The target is a DUF5666 domain-containing protein from Hyalangium minutum, possibly just one domain of it.

Target sequence: MGPGSVVRQSAPNTEVFQGTLRALEGDRMRMVDANGYVYEFGVGQQTRIMGPEGESVSPQSLREGMPVRIVTQPGGTENEVVTLQAFNPVSASSQ

Starting nanobody, numbered sequentially rather than by an antibody scheme: QVQLQESGGGLVQPGGSLRLSCAASGTPLRSGQMGWYRQAPGKERELVASIKNPRGRAYAESVEGRFTISRDNVKNTLYLQMNSLKPEDTAMYYCRDKSSRSWGQGTQVTVSS

The two are predicted to dock like this:
């Protein structure tokens, strides 16, 4: 990169979690994984909250029970969620 | 070689609190996933809480909101704060370091009126 360019890099030690949304309240969220364990994560103003197509969505559109994919950045400051992608629950009865 | 020593168990009335400690020697705690497990008579050992880094924590649903796992890297000690204890929390509690697959000897928690 030449002088004056800004390069932003992904954190090398990101972690991915999958489960269902249990709660999203203020600066915290909880998720339940497939084994029934409840995970706690910090969320902040830098957290990107996305719908199924990667589109930005409001936190108020999220509901308990939605499948979620969580990316965290364990280095640097804290266990804050970098991205929260929520999906609509899959309906088997819609056949 | 990691050695783990649990302490802080005891007899407590329902609704009471206990704080378990797990002191580690031989290896710093800061780099691995650790957890608290428990085993009640006649049951299989189950994971109660785990911590991978200071803020990456997970809990069994049965203890969510009542138990808190934490780690003090200066003291090389893992903690489990147990509040609002119920008789069904009665068990032998074990600390585990998943990286070395080490277990402690356990500390008994008995919740009885």
């Amino acid at each position: 990169m030449g002088p004056g360019s800004v390069v932003r890099q992904s954190a090398p030690n990101t972690e991915v979690f999958q489960g269902t949304l249990r709660a999203l309240e203020g600066d915290r969220m909880r998720m339940v994984d497939a084994n029934g364990y409840v995970y706690e994560f910090g969320v902040g103003q830098q957290t990107r909250i996305m719908g199924p197509e990667g589109e930005s969505v409001s936190p108020q559109s999220l509901r308990e029970g939605m499948p979620v994919r969580i990316v965290t950045q364990p280095g640097g400051t804290e266990n804050e969620v970098v991205t929260l992608q929520a999906f609509n629950p899959v309906s088997a009865s819609s056949q | 070689q990691v050695q783990l020593q649990e302490s802080g168990g005891g007899l407590v009335q329902p609704g009471g609190s206990l704080r378990l400690s797990c002191a580690a020697s031989g290896t710093p705690l800061r780099s691995g996933q650790m957890g608290w497990y428990r085993q009640a008579p006649g049951k299989e050992r189950e994971l109660v809480a785990s911590i991978k880094n200071p803020r990456g924590r997970a809990y069994a649903e049965s203890v969510e909101g009542r138990f808190t796992i934490s780690r003090d890297n200066v003291k090389n000690t893992l903690y489990l704060q147990m509040n609002s204890l119920k008789p069904e929390d009665t068990a032998m509690y074990y600390c585990r370091d998943k990286s070395s697959r080490s277990w402690g000897q356990g500390t008994q928690v008995t919740v009885s009126s």

All structures and binding outcomes here were predicted by computer, and none was measured in an experiment.

## Mutant 1: Ala58 to Pro

Ala58, in the nanobody's CDR2 loop, rested against the target's Tyr39. Changing it to Pro was predicted to weaken binding, and the mutant could not be docked reliably. Both neighbors, Arg57 and Tyr59, had been hydrogen-bonded backbone to backbone with a target strand, and proline's rigid ring may have distorted that pairing.

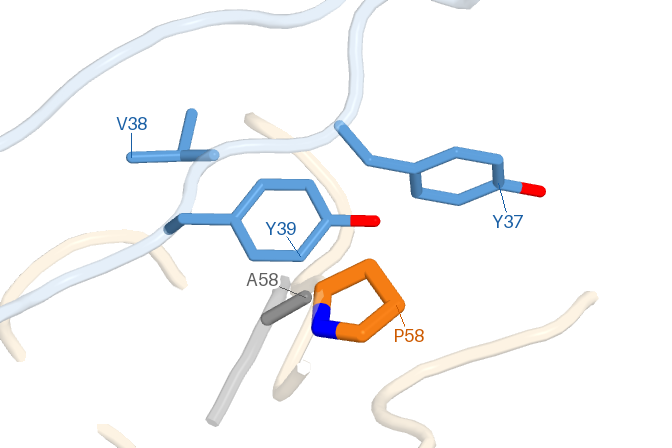
Ala58 to Pro near target Tyr37, Val38 and Tyr39, with the old side chain gray, the new one orange and target residues blue. Only one of the repeated predictions is pictured each time, with dashes for its possible hydrogen bonds; a bond that most other predictions lack is treated as absent in the text.

## Mutant 2: Tyr59 to Asn

Tyr59, also in CDR2, paired its backbone with the target's Val38 and leaned against target Glu40. With Asn in its place, computed binding went down. No trustworthy arrangement of the complex emerged, so any explanation is tentative, but a small amide offers much less packing surface than an aromatic ring.

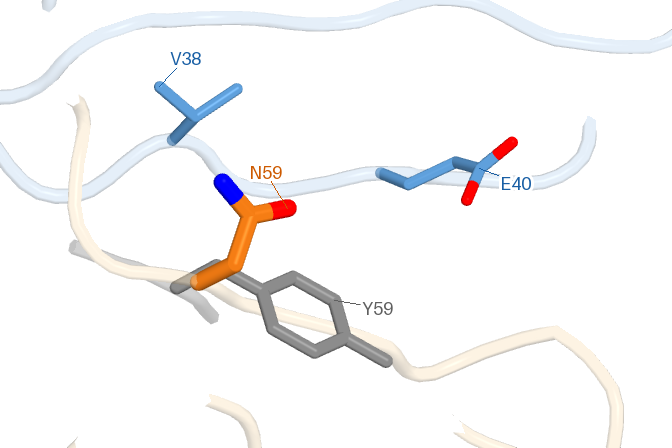
Tyr59 to Asn beside target Val38 and Glu40.

## Mutant 3: Arg57 to Tyr

CDR2 residue Arg57 formed a main-chain hydrogen bond with the target's Glu40. Its substitution by Tyr was disfavored by the calculation, which left the binder's placement uncertain. Tyrosine can make the same backbone bond, so the cause may have been the loss of a flexible, positive side chain near an acidic part of the target.

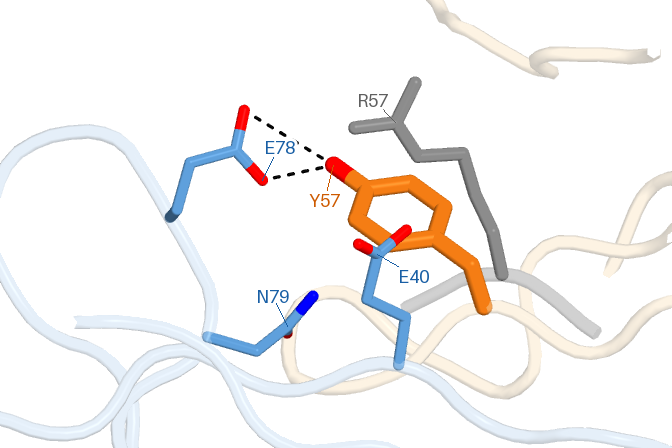
Arg57 to Tyr with target Glu40, Glu78 and Asn79.

## Mutant 4: Tyr59 to Arg

Binder Tyr59, which contacted target Val38 and Glu40, was next replaced by Arg. Computed binding fell sharply, and no dependable model of the complex was obtained. A positive charge might have seemed a good partner for Glu40, but it apparently could not stand in for the ring. The target's Arg30 was also nearby and could have repelled it.

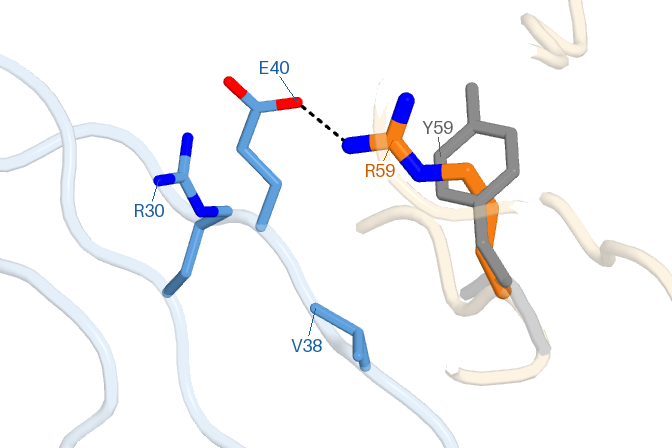
Tyr59 to Arg among target Arg30, Val38 and Glu40.

## Mutant 5: Gly56 to Thr

Gly56, in CDR2, only grazed the target's Asn79. Putting Thr there was predicted to strengthen binding, and this mutant became the current lead. Thr56 lay against target Tyr39 and hydrogen-bonded to Asn79. With both a methyl and a hydroxyl, threonine probably suited a spot where aromatic and polar groups met, and it may also have steadied the loop.

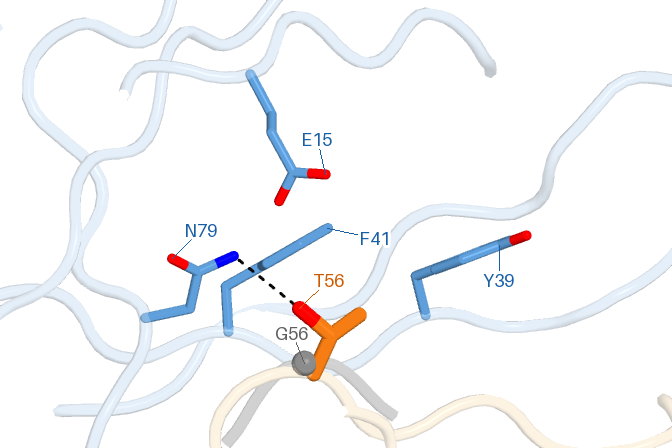
Gly56 to Thr with target Glu15, Tyr39, Phe41 and Asn79.

## Mutant 6: Pro54 to Tyr

In the current lead, CDR2 residue Pro54 had no persistent contact with the target. The calculation favored its substitution by Tyr, which was carried forward together with Thr56. The new residue merely brushed target Thr77, too little to explain the gain. Removing proline's constraint may have let the loop settle more comfortably.

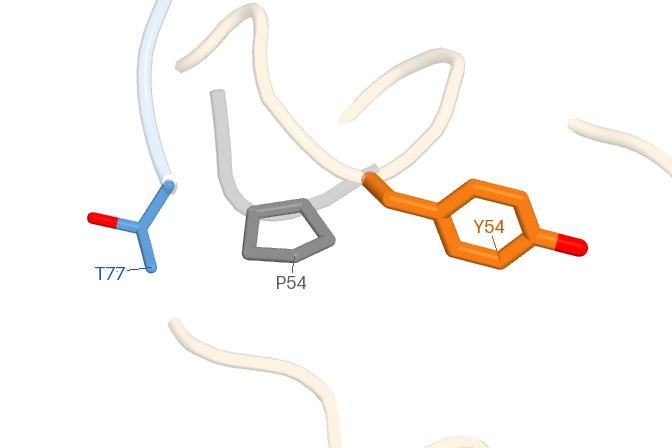
Pro54 to Tyr near target Thr77.

## Mutant 7: Arg57 to Tyr

Arg57 to Tyr was tested again in the updated lead, where the arginine hydrogen-bonded to the backbone of target Thr77. The substitution was predicted to impair binding. Tyr57 made a main-chain bond with target Glu40, but the Thr77 bond was gone, and binder Arg55 lost touch with target Pro74. Arginine's reach and charge probably served this acidic edge better than a stiff ring did.

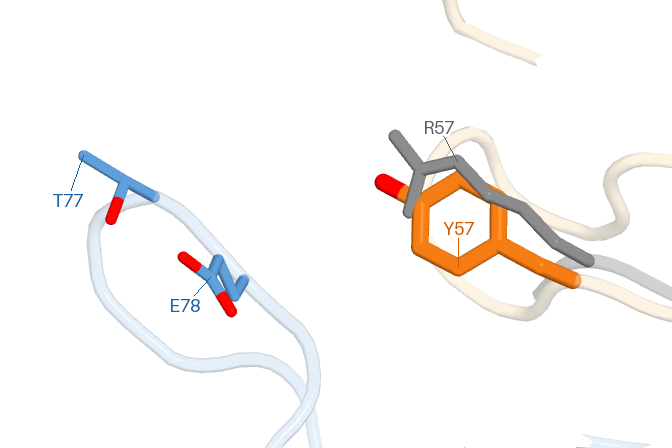
Arg57 to Tyr beside target Thr77 and Glu78.

## Mutant 8: Tyr59 to Trp

Tyr59 still bonded to the backbone of target Val38 and rested on Glu40 when it was enlarged to Trp. Computed binding went down. Trp59 kept the backbone bond and spread across target Val38, Tyr39 and Glu40, so lost contacts did not explain the result. Perhaps the larger ring fitted awkwardly, or tyrosine's hydroxyl mattered.

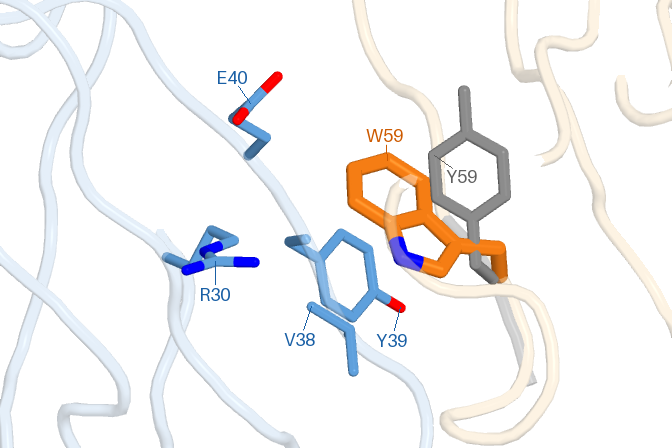
Tyr59 to Trp with target Arg30, Val38, Tyr39 and Glu40.

## Mutant 9: Tyr59 to Asn

Asn was tried again in place of Tyr59, the partner of target Val38 and Glu40, now with Tyr54 and Thr56 present. The calculation disfavored it. Asn59 preserved the main-chain bond to Val38 but no longer lay against Glu40, suggesting that the tyrosine side chain contributed something beyond backbone pairing.

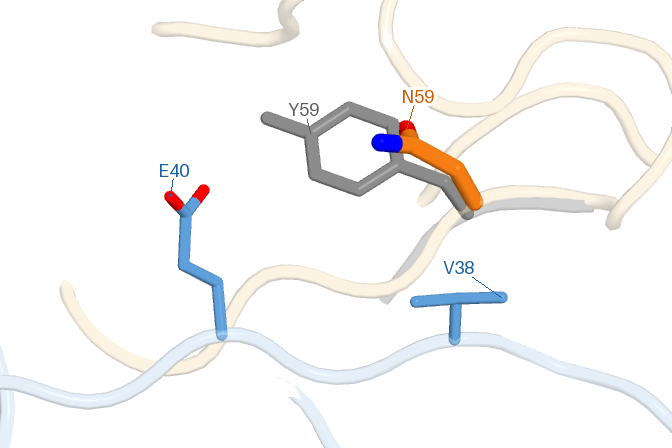
Tyr59 to Asn next to target Val38 and Glu40.

## Mutant 10: Thr56 to Glu

In the current lead, Thr56 touched the target's Phe17 and Tyr39 and hydrogen-bonded to Asn79. Exchanging it for Glu was predicted to weaken binding greatly. The binder shifted, and Glu56 contacted Phe17 and Phe41 and kept the Asn79 bond, but its carboxylate sat close to target Glu15. Repulsion between these like charges probably outweighed the contacts gained elsewhere. Binder Tyr54 now met target Glu78, while binder Arg55 left Pro74 and paired its backbone with Gly42.

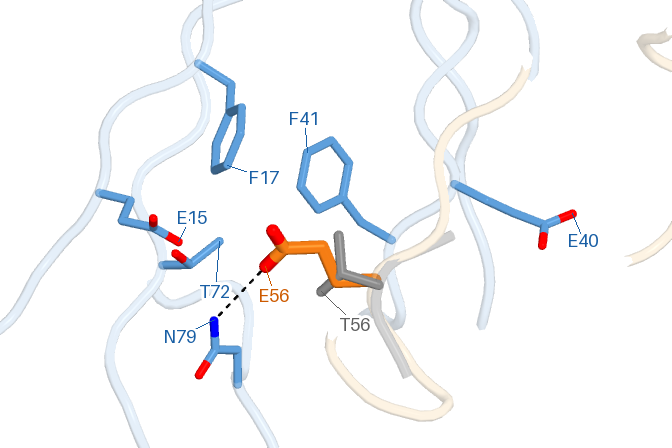
Thr56 to Glu, with the earlier binder superimposed on the mutant, among target Glu15, Phe17, Glu40, Phe41, Thr72 and Asn79.

## Mutant 11: Tyr59 to Gln

Gln, a longer amide than Asn, replaced binder Tyr59 at its site by target Val38 and Glu40. This was predicted to impair binding. Gln59 retained only the backbone bond to Val38. The extra length did not recover the Glu40 contact, perhaps because a flexible polar chain is a poor imitation of a flat ring.

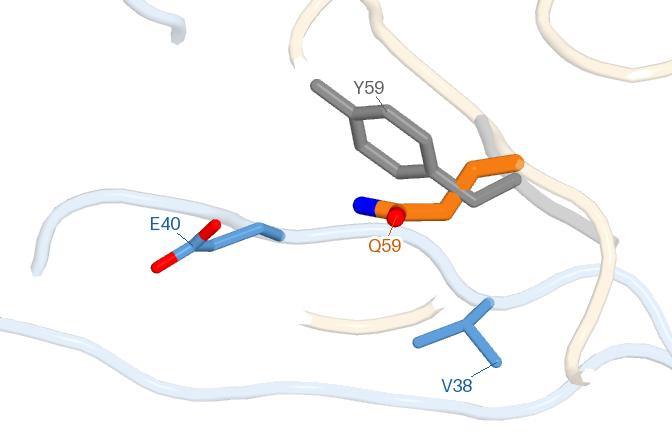
Tyr59 to Gln beside target Val38 and Glu40.

## Mutant 12: Ala58 to Ile

Ala58, whose methyl group met target Tyr39, was changed to Ile. Computed binding went up, and the mutant took over as the current lead, carrying Tyr54, Thr56 and Ile58. Ile58 reached both Tyr37 and Tyr39, probably burying more nonpolar surface against their rings. Its branched side chain also suits an extended strand. The binder repositioned, with Thr56 moving from target Phe17 and Tyr39 to Phe41, and Arg55 leaving target Pro74.

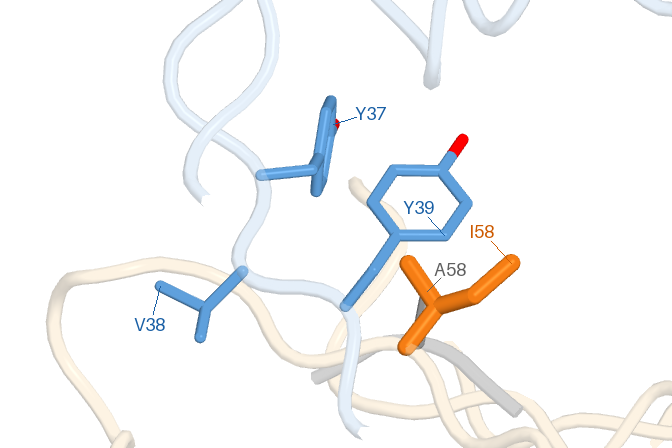
Ala58 to Ile with target Tyr37, Val38 and Tyr39.

## Mutant 13: Tyr59 to Lys

In this lead, the only steady contact of Tyr59 was its backbone bond to target Val38. Substitution by Lys was disfavored by the calculation. The bond survived, binder Arg55 met target Thr77, and framework residue Glu61 gained a main-chain bond to target Gly36. These contacts did not account for the decline. The tyrosine may have helped hold the binder's own strand in shape.

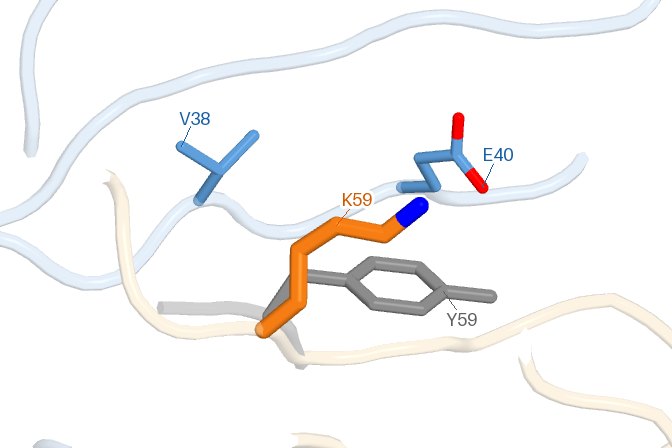
Tyr59 to Lys near target Val38 and Glu40.

## Mutant 14: Ser31 to Asn

Ser31, in CDR1, made no lasting contact with the target. With Asn there, computed binding was essentially unchanged, and the current lead kept its serine. Asn31 did not engage the target either, as one might expect of a conservative change away from the interface.

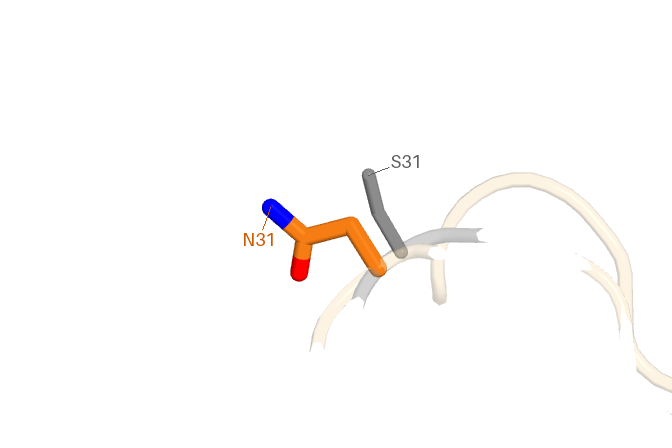
Ser31 to Asn, with no target residue close enough to draw.

## Mutant 15: Thr56 to Ser

Thr56, now resting on target Phe41, was trimmed to Ser. Removing the methyl group was predicted to weaken binding. Ser56 still touched Phe41 and even added a hydrogen bond to target Glu80. Threonine's branching probably gave a snugger fit or a steadier loop, which an extra polar bond could not replace.

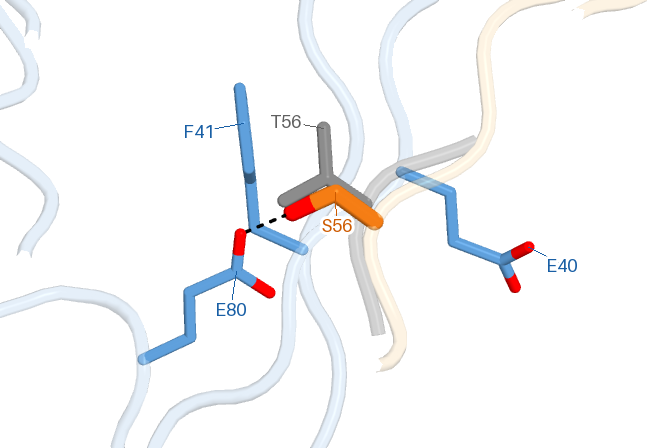
Thr56 to Ser with target Glu40, Phe41 and Glu80.

## Mutant 16: Ile58 to Phe

Ile58, lying against target Tyr37 and Tyr39, was replaced by Phe. The calculation disfavored the larger residue. Phe58 touched the same tyrosines, but the binder moved and its Lys52 lost a salt bridge to target Glu15. Binder Thr56 returned from Phe41 to Phe17 and Tyr39, and Arg55 regained Pro74. The ring was probably too bulky for the seating that isoleucine allowed.

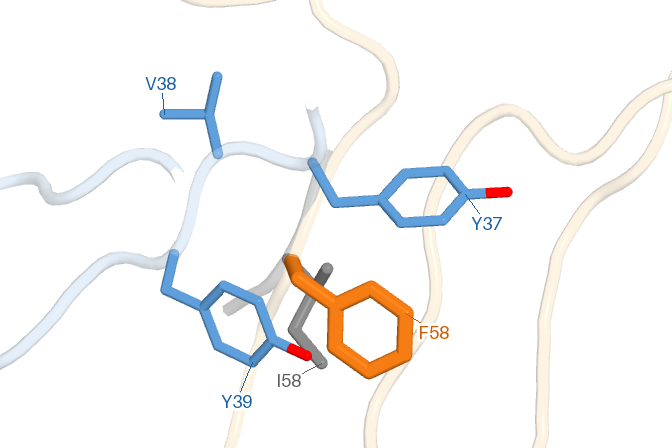
Ile58 to Phe beside target Tyr37, Val38 and Tyr39.

## Mutant 17: Thr56 to Asp

Asp was substituted for Thr56, the binder's contact with target Phe41. Computed binding dropped steeply. Asp56 hydrogen-bonded to target Asn79 but lost Phe41, and neither a new salt bridge from binder Arg55 to target Glu78 nor a backbone bond from binder Glu61 to target Gly36 compensated. As with Glu, a negative charge seemed ill suited to a site bordered by aromatic and acidic residues.

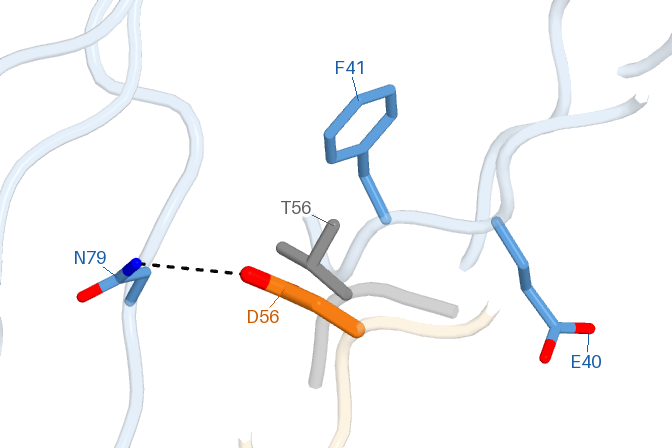
Thr56 to Asp with target Glu40, Phe41 and Asn79.

## Mutant 18: Tyr59 to Asp

Tyr59, paired through its backbone with target Val38, was changed to Asp. The substitution was predicted to impair binding severely. The nanobody adopted a different pose, in which Asp59 had no stable contact with the target. Aspartate is poorly suited to strands and would have placed a negative charge near target Glu40, and either effect could have undone the pairing.

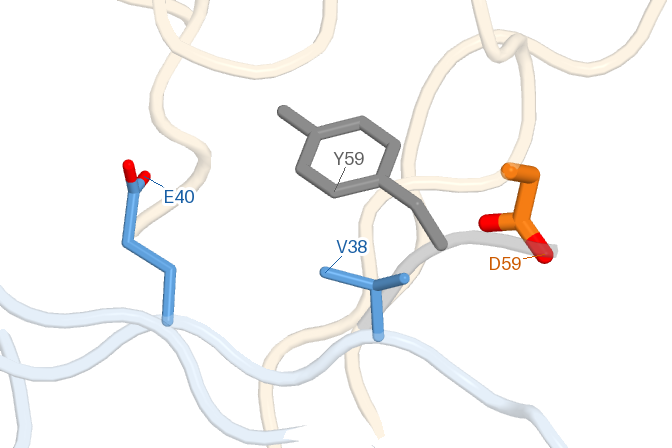
Tyr59 to Asp near target Val38 and Glu40.

## Mutant 19: Tyr54 to His

Tyr54, which in the current lead only skimmed target Asn79, was exchanged for His. Computed binding stayed about level, and Tyr was retained. His54 made no consistent target contact. This fitted the idea that the earlier gain here came more from removing proline than from any particular tyrosine interaction.

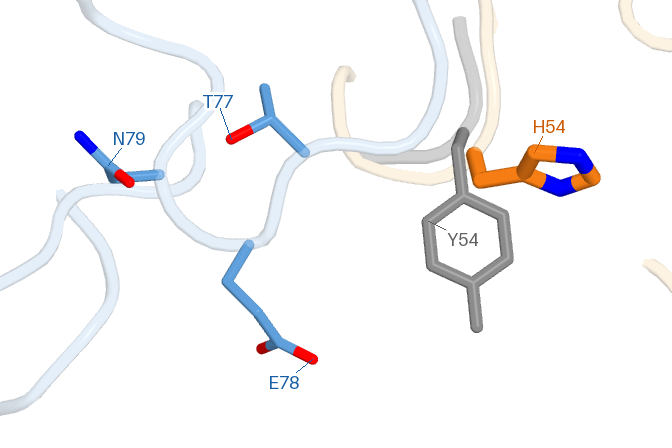
Tyr54 to His with target Thr77, Glu78 and Asn79.

## What the predictions favor

The best design combined Pro54 to Tyr, Gly56 to Thr and Ala58 to Ile, all in CDR2. It was predicted to bind far better than the starting nanobody, although confidence in its modelled interface was only moderate.

Final sequence: QVQLQESGGGLVQPGGSLRLSCAASGTPLRSGQMGWYRQAPGKERELVASIKNYRTRIYAESVEGRFTISRDNVKNTLYLQMNSLKPEDTAMYYCRDKSSRSWGQGTQVTVSS

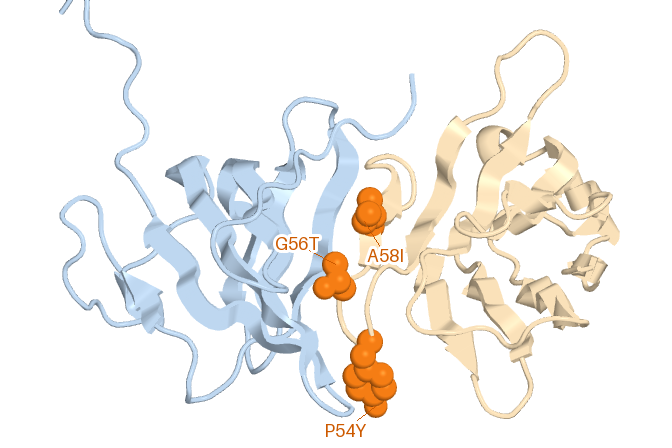
The whole final complex, with the target pale blue, the binder pale orange and side chains that differ from the start as orange spheres.

The predictions favored a binder that paired its CDR2 backbone with a target strand, Arg57 with target Glu40 and Tyr59 with target Val38. The side chains mattered too. Arg was preferred to Tyr at binder position 57, and Tyr at 59 outperformed Asn, Gln, Lys and Trp, with Arg and Asp faring especially poorly.

The gains at the contact surface came from modest, branched side chains against the target's aromatic residues. Ile58 suited target Tyr37 and Tyr39 better than either the smaller Ala or the bulkier Phe, and Thr56, which ended up on target Phe41, was preferred to Gly and Ser. Binder position 54 accepted Tyr or His about equally, with Tyr favored over the original Pro.

Around this core, the final model matched opposite charges. Binder Lys52 and Arg55 formed salt bridges with target Glu15 and Glu80, respectively, while binder Asn53 hydrogen-bonded to Glu15 and Lys52 also rested on target Phe17. In the framework, Glu61 paired with target Arg22 and Glu64 with Arg22 and Arg30, both also touching Val38, and Leu47 lay against target Pro3 and Tyr37. These binder positions were never varied, so their importance was inferred from the model alone.

Overall, the predictions favored preserving the strand pairing and its surrounding charges while filling the space beside the target's aromatic rings without crowding it. They argued against proline at binder positions 54 and 58, against replacing Tyr59, and strongly against an acidic side chain at 56 or 59.